The binder covers a patch of the target made of a short loop, the helices on either side of it, and part of a helix from farther along the chain. The target is a urease superfamily metal-dependent hydrolase from Xanthomonadaceae, possibly a single domain of it, and the binder is an antibody Fv.

Target sequence: MDRASGLAALNTVLTTRLASRTAIAVAVGVHPSQVSRIAAGHFKKLEGHALRVCKFAQNLLLQHGSEGNAQVEALGRKMLELVSSRPEVATALNVMLDAMLNQAPGGRLAGPRPG

Starting design: VH: EVQLVQSGAEVKKPGASVKVSCKASGYTIPDRSMYWVRQAPGQGLEWIGEIFKRFDLINFNEKFKSRATLTVDTSTSTAYLELSSLRSEDTAVYYCARQFMEYYWGQGTLVTVSS VL: DIQMTQSPSSLSASVGDRVTITCKASQNIDKYLAWFQQKPGKAPKGLIYSATTLQSGVPSRFSGSGSGTDFTLTISSLQPEDFATYYCQQYFDDTLTFGQGTKVEIK

The two are predicted to dock like this:
Amino acid sequence: MDRASGLAALNTVLTTRLASRTAIAVAVGVHPSQVSRIAAGHFKKLEGHALRVCKFAQNLLLQHGSEGNAQVEALGRKMLELVSSRPEVATALNVMLDAMLNQAPGGRLAGPRPG
Amino acid sequence: EVQLVQSGAEVKKPGASVKVSCKASGYTIPDRSMYWVRQAPGQGLEWIGEIFKRFDLINFNEKFKSRATLTVDTSTSTAYLELSSLRSEDTAVYYCARQFMEYYWGQGTLVTVSS
Amino acid sequence: DIQMTQSPSSLSASVGDRVTITCKASQNIDKYLAWFQQKPGKAPKGLIYSATTLQSGVPSRFSGSGSGTDFTLTISSLQPEDFATYYCQQYFDDTLTFGQGTKVEIK
Repeated sequence: MDRASGLAALNTVLTTRLASRTAIAVAVGVHPSQVSRIAAGHFKKLEGHALRVCKFAQNLLLQHGSEGNAQVEALGRKMLELVSSRPEVATALNVMLDAMLNQAPGGRLAGPRPG
Repeated sequence: EVQLVQSGAEVKKPGASVKVSCKASGYTIPDRSMYWVRQAPGQGLEWIGEIFKRFDLINFNEKFKSRATLTVDTSTSTAYLELSSLRSEDTAVYYCARQFMEYYWGQGTLVTVSS
Repeated sequence: DIQMTQSPSSLSASVGDRVTITCKASQNIDKYLAWFQQKPGKAPKGLIYSATTLQSGVPSRFSGSGSGTDFTLTISSLQPEDFATYYCQQYFDDTLTFGQGTKVEIK
């Protein structure tokens, strides 16, 4: 991670309020004023406190990207809860999911497999 | 889509407590800051505090710090504001709001404090 | 606390007018400013965050400008649905202070 990408990550986190200055400060173990100085680019090399703060911000953005579809995540939790409380439905659910995943886009039926 | 749905209007006597709920959908409450704002009749917006469960962070406006409690129940995706020792000047509409990129607000909960 | 001062407190305007509302911070808040619209009896609605970034679904006639201490919300051609009270709000520090509001009324 270079200085420019580290600054971009930190400023994105702060301007979107994915985390506040205080939240980052607590997580990294620095004073909130240091987060502000780093976000303003008041450091020379990306090392020490600046590296730790920017790296934390980059990791938050990566986690946000993987968590970006709340509907998919909520569905996954429901499916897990269902299977955990009613394991007898797991086989039927798998068969249904396999059938849906094997369909071609657009809904056309594929020709016979042997042929 | 992010939605915040608040509990219904309440009428309280001076000295009582009120607990306003805010049910979130379309995102995961612990991963974003939730803040509370109130608006007295004919007045502007007044920030009460925020809770960022992921970081175990709770910040209050100093005015409310001794009387306000913010909590989150992750199993029901619901945030709560409890305000104790109510006075007539606490009569206001209370809002929850999610603070990430785009701002989303609950519909408001009118709390009326009268003798 | 960071104080946010809006000007004017109220204004009267006609449909089609260009409207400008200013917000001044008591200290440098960089670009950490949001604008909200509130109609009577309704919750506030987000318009702009990061001083200039339009929230999705907000008409392009709304724009924000400024950084540091001086910020402006502009409505390029006022529409009937734009008569409301407008608030700025800083999120530079943990106190999240609001301006006192600017009421935009029909002339």

Every structure and outcome here reflects a computational model's view of the interface, not a laboratory measurement. Binder residues carry the prefix H: (heavy chain) or L: (light chain) and are numbered sequentially along each chain; target residues have no prefix. Each step makes two replacements in the template, meaning the best design so far.

## Step 1: L:Y32A and L:D94V

L:Tyr32, in CDR-L1, lies against Leu14 and Thr15, while L:Asp94, in CDR-L3, hydrogen-bonds to Thr22. Per the model, replacing them with alanine and valine probably impairs recognition severely, so the template stays. The variant cannot be placed reliably on the target. Lost packing or the lost hydrogen bond could be responsible.

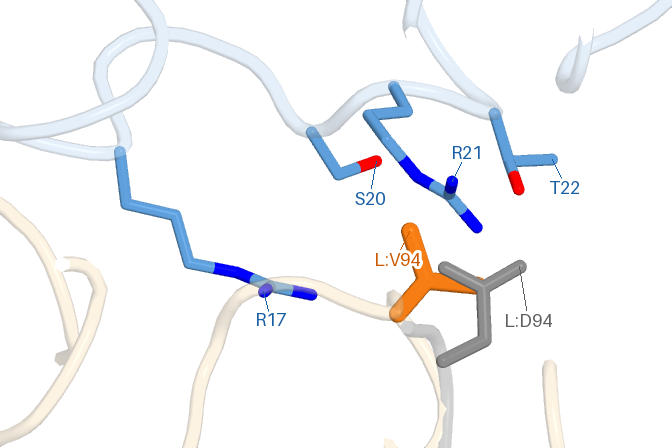
L:D94V is overlaid on the template's pose near Arg17, Ser20, Arg21 and Thr22, with the old side chain gray, the new one orange and target residues blue. The close-ups each come from a single predicted structure, whose polar contacts are dashed; the text counts only contacts that most of the models share.

## Step 2: H:R32Y and L:Y32E

H:Arg32, in CDR-H1, hydrogen-bonds to His64, and L:Tyr32 covers Leu14 and Thr15. Tyrosine and glutamate, when placed at these respective positions, shift predicted binding very unfavorably and are not kept. No dependable pose emerges, so there are no contacts to explain the result.

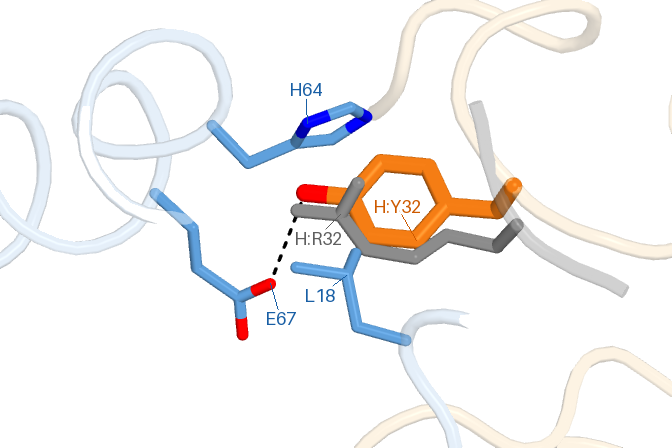
H:R32Y is shown with Leu18, His64 and Glu67.

## Step 3: H:T28G and L:Y91E

H:Thr28, in CDR-H1, only grazes Glu73. L:Tyr91, in CDR-L3, rests on Thr15 and Arg17 and hydrogen-bonds to the Thr15 backbone. The modeled pair appears to impair binding greatly and is discarded. The binding geometry becomes uncertain. Losing the well-connected tyrosine is the likelier cause, although the step does not isolate it.

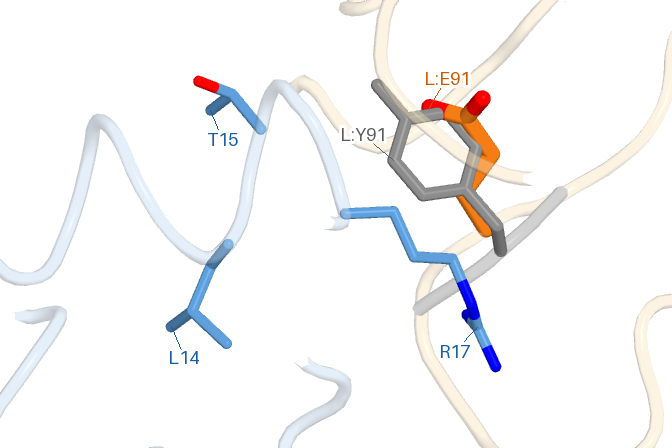
L:Y91E is overlaid on the template's pose beside Leu14, Thr15 and Arg17.

## Step 4: L:S50T and L:L96F

L:Ser50, in CDR-L2, sits against Thr15, and L:Leu96, in CDR-L3, brushes Arg17. Compared with the template, the variant's predicted binding is judged about equivalent, and it is not adopted.

L:Thr50 adds a hydrogen bond to the Thr15 backbone, while L:Phe96 remains peripheral. Hydrogen bonds also form from H:Glu50 to Ser20 and from L:Gln89 to Arg17, but Arg17 loses its salt bridge to H:Glu50 and its bond to the L:Tyr91 backbone. Gains and losses plausibly cancel.

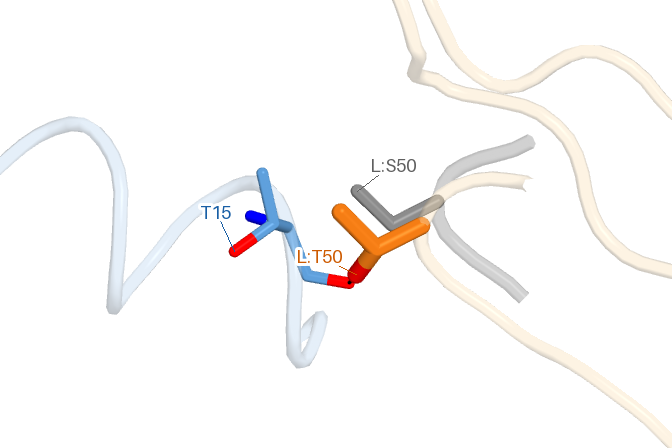
L:S50T is shown with Thr15.

## Step 5: H:F100I and L:D94P

H:Phe100, in CDR-H3, contacts Thr16, Leu18 and His64, and L:Asp94 bonds to Thr22. With isoleucine and proline in their places, predicted binding weakens sharply, and the template stands. The model finds no trustworthy arrangement. Proline removes a hydrogen-bonding side chain and restricts the backbone, which may disturb CDR-L3, but isoleucine could also contribute.

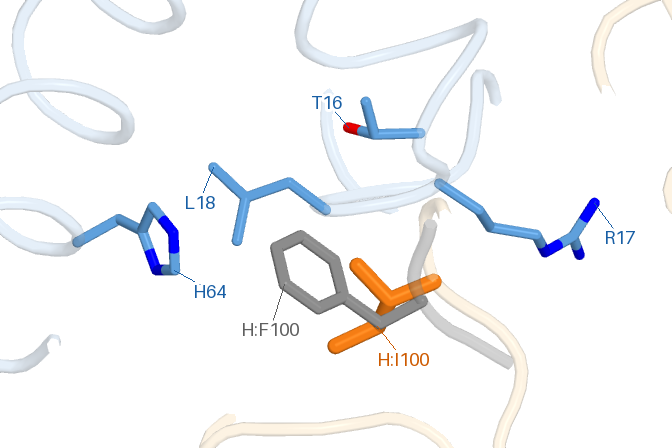
H:F100I is overlaid on the template's pose among Thr16, Arg17, Leu18 and His64.

## Step 6: H:F55V and H:F100Y

H:Phe55, in CDR-H2, covers a hydrophobic patch of Ala19, Ala23, Ala27, Phe56 and Leu60. H:Phe100 meets Thr16, Leu18 and His64. Per the model, the replacements probably leave recognition intact, and the template is unchanged.

In a shifted pose, H:Val55 still reaches Ala23, Ala27 and Phe56, and H:Tyr100 keeps Thr16 and Leu18. H:Glu50 again trades Arg17 for Ser20. A smaller nonpolar residue seems adequate for the patch in this setting.

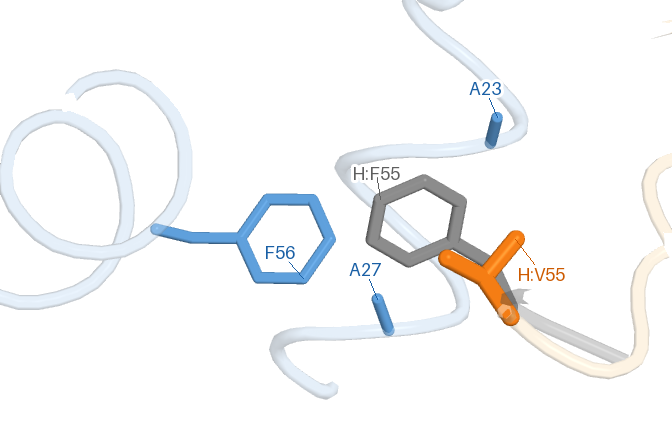
H:F55V is shown with Ala23, Ala27 and Phe56, the old binder overlaid on the new pose.

## Step 7: L:Y32E and L:F92Y

L:Tyr32 lies on Leu14 and Thr15, while L:Phe92, in CDR-L3, holds Arg21 through packing and a backbone hydrogen bond. The replacements, when placed in the template, shift predicted binding favorably, and both are carried forward.

L:Glu32 preserves the packing and adds a salt bridge to Arg21, and L:Tyr92 does what phenylalanine did. Heavy-chain contacts around His64 also rearrange. The new charge pair is the likeliest benefit, although the same glutamate belongs to the poor variant of step 2, so its partners appear to matter.

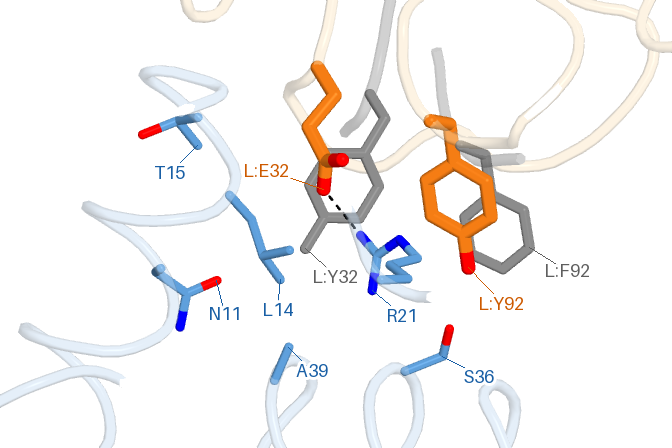
L:Y32E and L:F92Y are shown with target residues including Leu14, Thr15 and Arg21.

## Step 8: L:Y91E and L:D94Q

L:Tyr91 engages Thr15 and Arg17, and L:Asp94 bonds to Thr22. What is modeled is the replacement of both, and it appears to impair binding severely, so neither change is kept. No reliable pose results. Each position has now changed in more than one poor variant, which suggests that the original residues are useful without proving it for either.

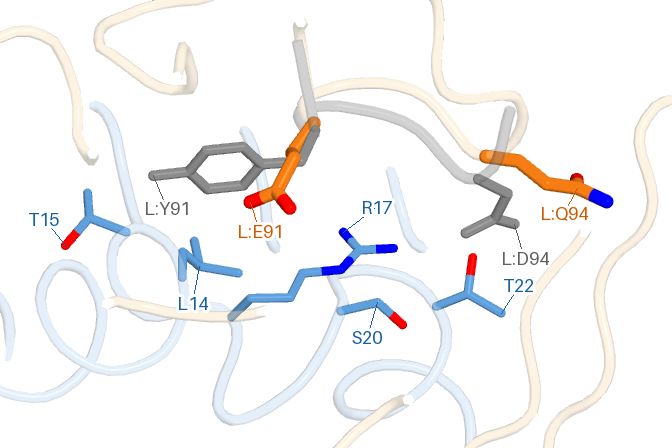
L:Y91E and L:D94Q are overlaid on the template's pose near Thr15, Arg17 and Thr22.

## Step 9: L:E32Y and L:Y49H

L:Glu32, which pairs with Arg21, reverts to tyrosine. The framework residue L:Tyr49, at the edge of Thr15 and Thr16, becomes histidine. Against the template, the variant's predicted binding is judged worse, and it is set aside.

L:Tyr32 still meets Leu14 and Thr15, and L:His49 stays marginal, but Arg21 loses its salt bridges to both L:Glu32 and L:Asp30. This supports the inference that Arg21 favors acidic neighbors.

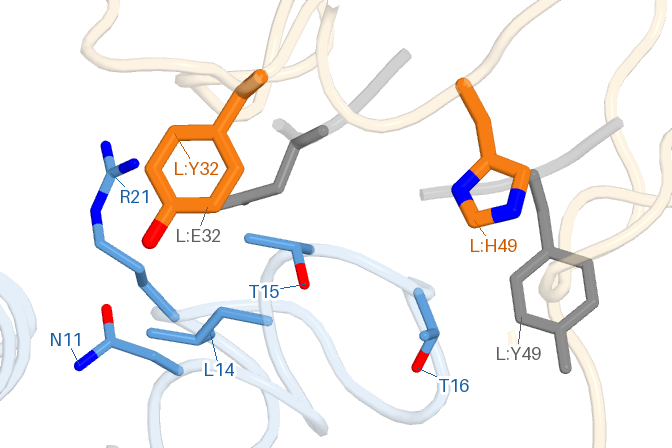
L:E32Y and L:Y49H are shown with Asn11, Leu14, Thr15, Thr16 and Arg21.

## Step 10: H:R32N and H:F100K

In the current template, H:Arg32 pairs with Glu67 and bonds to the backbones of His64 and Ser66. H:Phe100 contacts Thr16, Leu18, Gly65 and Glu67. With these replacements, predicted binding weakens, and the template stays.

H:Asn32 has no stable contact, while H:Lys100 lies on His64 and takes over the Glu67 salt bridge. The pose moves, separating H:Arg54 from His64 and H:Phe55 from Leu60. Relocating the charge apparently does not make up for these losses.

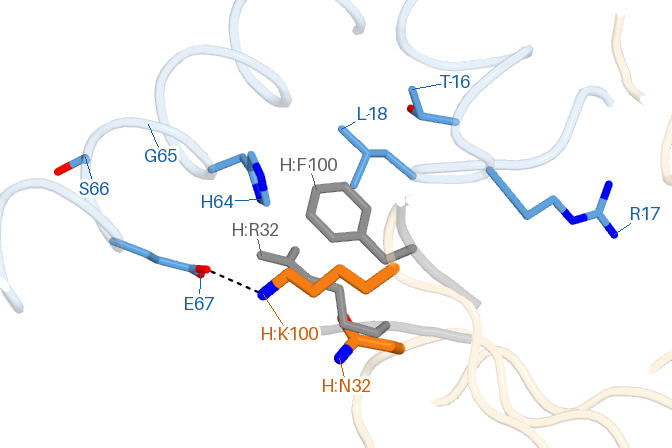
H:F100K and H:R32N are shown with target residues including Thr16, Leu18, His64 and Glu67.

## Step 11: H:D31R and H:R32Y

H:Asp31, in CDR-H1, only skims Leu18 and His64, while H:Arg32 engages His64, Ser66 and Glu67. Per the model, the pair probably enhances recognition, and the variant becomes the template.

H:Arg31 now forms a salt bridge with Glu67, and H:Tyr32 settles on Leu18 and His64. Glu67 also gains H:Arg54 as a partner and loses H:Arg98. Moving the arginine along by one position seems to preserve charge pairing while admitting an aromatic ring and removing an acid from near Glu67. The template now contains both replacements from step 2, showing how strongly an outcome can depend on neighboring residues.

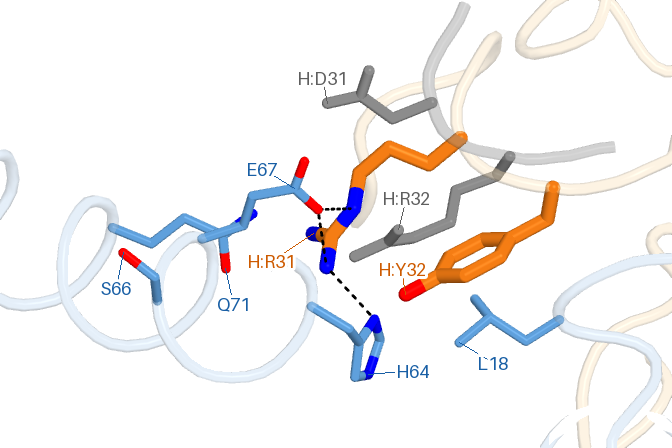
H:R32Y and H:D31R are shown with Leu18, His64, Ser66, Glu67 and Gln71.

## Step 12: H:Y32R and H:E50R

H:Tyr32 rests on Leu18 and His64, and H:Glu50, in CDR-H2, pairs with Arg17. Two arginines, when placed here, shift predicted binding very unfavorably and are rejected. The complex cannot be modeled with confidence. Steps 4 and 6 tolerate losing the Arg17 salt bridge, so repulsion or crowding from H:Arg50 is a likelier cause than that loss alone. Removing the tyrosine may add to the cost.

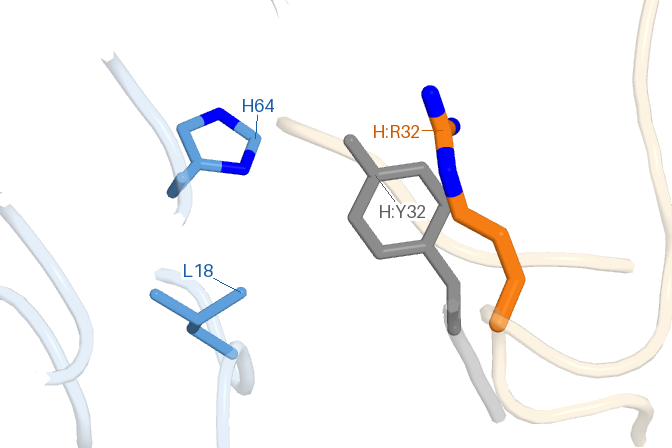
H:Y32R is overlaid on the template's pose beside Leu18 and His64.

## Step 13: H:Y32V and H:F100V

H:Tyr32 and H:Phe100 both contact Leu18 and His64, and the latter also reaches Thr16. Weighed against the template, the double valine variant is predicted to bind worse and is dropped.

H:Val32 makes no lasting contact, H:Val100 keeps only Leu18, and H:Arg31 loses its salt bridge to Glu67. Valine is probably too short to stand in for H:Tyr32, and extra packing by CDR-H2 seems not to compensate.

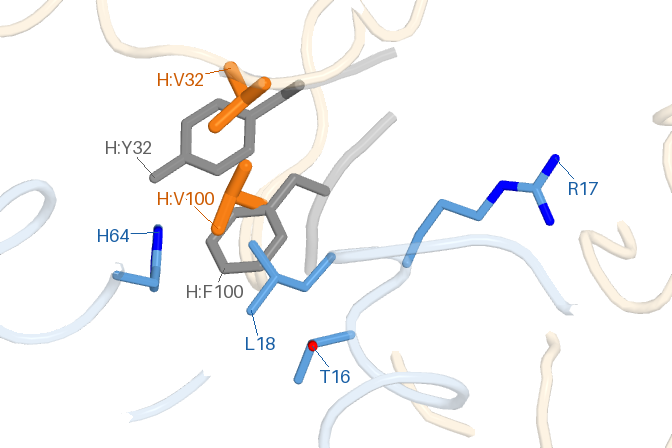
H:F100V and H:Y32V are shown with Thr16, Arg17, Leu18 and His64.

## Step 14: H:F55P and L:D30N

H:Phe55 covers Ala19, Ala23 and Leu60, and L:Asp30, in CDR-L1, pairs with Arg21. With proline and asparagine, predicted binding weakens greatly, and the template is retained.

H:Pro55 reaches only Ala23, and neutral L:Asn30 merely brushes Asn11 and Arg21. Because valine can replace H:Phe55 in step 6, ring loss alone is an unlikely explanation. Proline's backbone constraint, the missing salt bridge or both may be responsible.

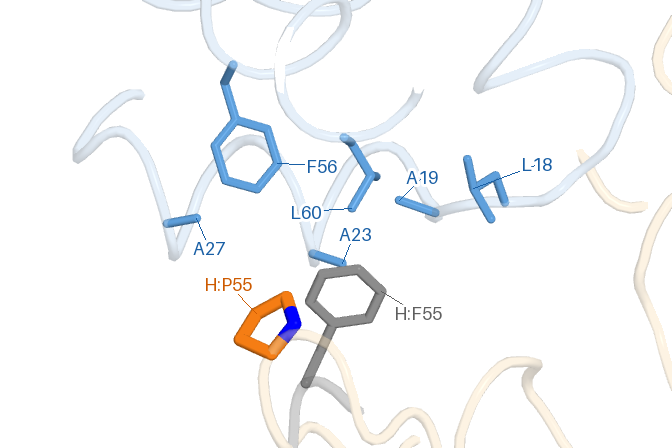
H:F55P is shown with Leu18, Ala19, Ala23, Ala27, Phe56 and Leu60.

## Step 15: H:F100G and H:M101G

H:Phe100 contacts Thr16, Leu18 and His64. Its CDR-H3 neighbor H:Met101 lies against Thr16 and shares a backbone-to-backbone hydrogen bond with it. What is modeled is the removal of both side chains, and it appears to enhance binding. The variant becomes the template.

H:Gly100 makes little contact, but H:Gly101 keeps the backbone bond. H:Arg31 gains a hydrogen bond to the Gln63 backbone, H:Phe55 reaches Phe56, and H:Arg54 exchanges its Glu67 salt bridge for packing on Leu60. The local contacts do not explain the gain; a smaller, more flexible CDR-H3 may let the other loops seat better.

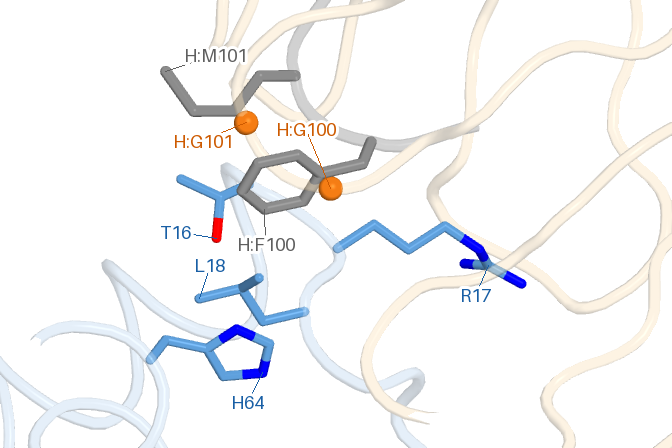
H:F100G and H:M101G are shown with Thr16, Arg17, Leu18 and His64.

## What the target asks of a binder

The best design is that of step 15, which is predicted to bind far better than the start. It carries H:D31R, H:R32Y, H:F100G, H:M101G, L:Y32E and L:F92Y.

Final design: VH: EVQLVQSGAEVKKPGASVKVSCKASGYTIPRYSMYWVRQAPGQGLEWIGEIFKRFDLINFNEKFKSRATLTVDTSTSTAYLELSSLRSEDTAVYYCARQGGEYYWGQGTLVTVSS VL: DIQMTQSPSSLSASVGDRVTITCKASQNIDKELAWFQQKPGKAPKGLIYSATTLQSGVPSRFSGSGSGTDFTLTISSLQPEDFATYYCQQYYDDTLTFGQGTKVEIK

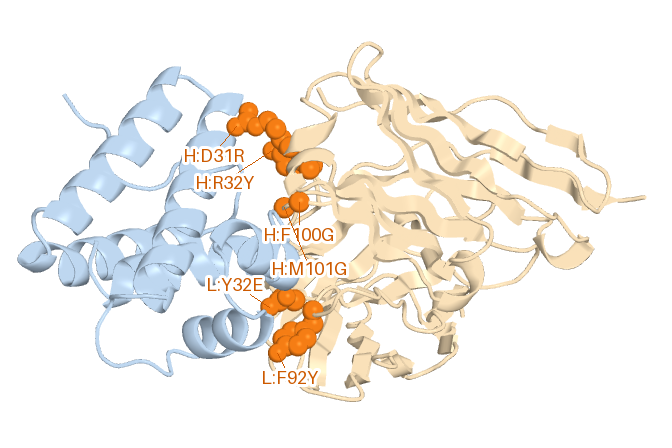
The final complex is shown with the target pale blue, the binder pale orange and side chains that differ from the start as orange spheres.

The predictions favor complementary charges: L:Asp30 and L:Glu32 beside Arg21, H:Glu50 facing Arg17, and H:Arg31 against Glu67. Between these, they favor aromatic packing by L:Tyr91 on Thr15 and Arg17 and by H:Tyr32 on Leu18 and His64, along with a nonpolar side chain such as H:Phe55 on the patch around Ala23 and Phe56. The favored design also keeps hydrogen bonds from L:Asp94 to Thr22, from H:Gln99 to Arg17, and from the H:Gly101 backbone to Thr16. Bulk at H:100 and H:101 appears dispensable when both become glycine.

The predictions disfavor variants with a positive charge at H:50, glutamate at L:91, short side chains at H:32, proline at H:55, fewer acids around Arg21, or a substitute for L:Asp94. Because the replacements all come in pairs, each of these preferences is an inference that may change with the neighboring residues.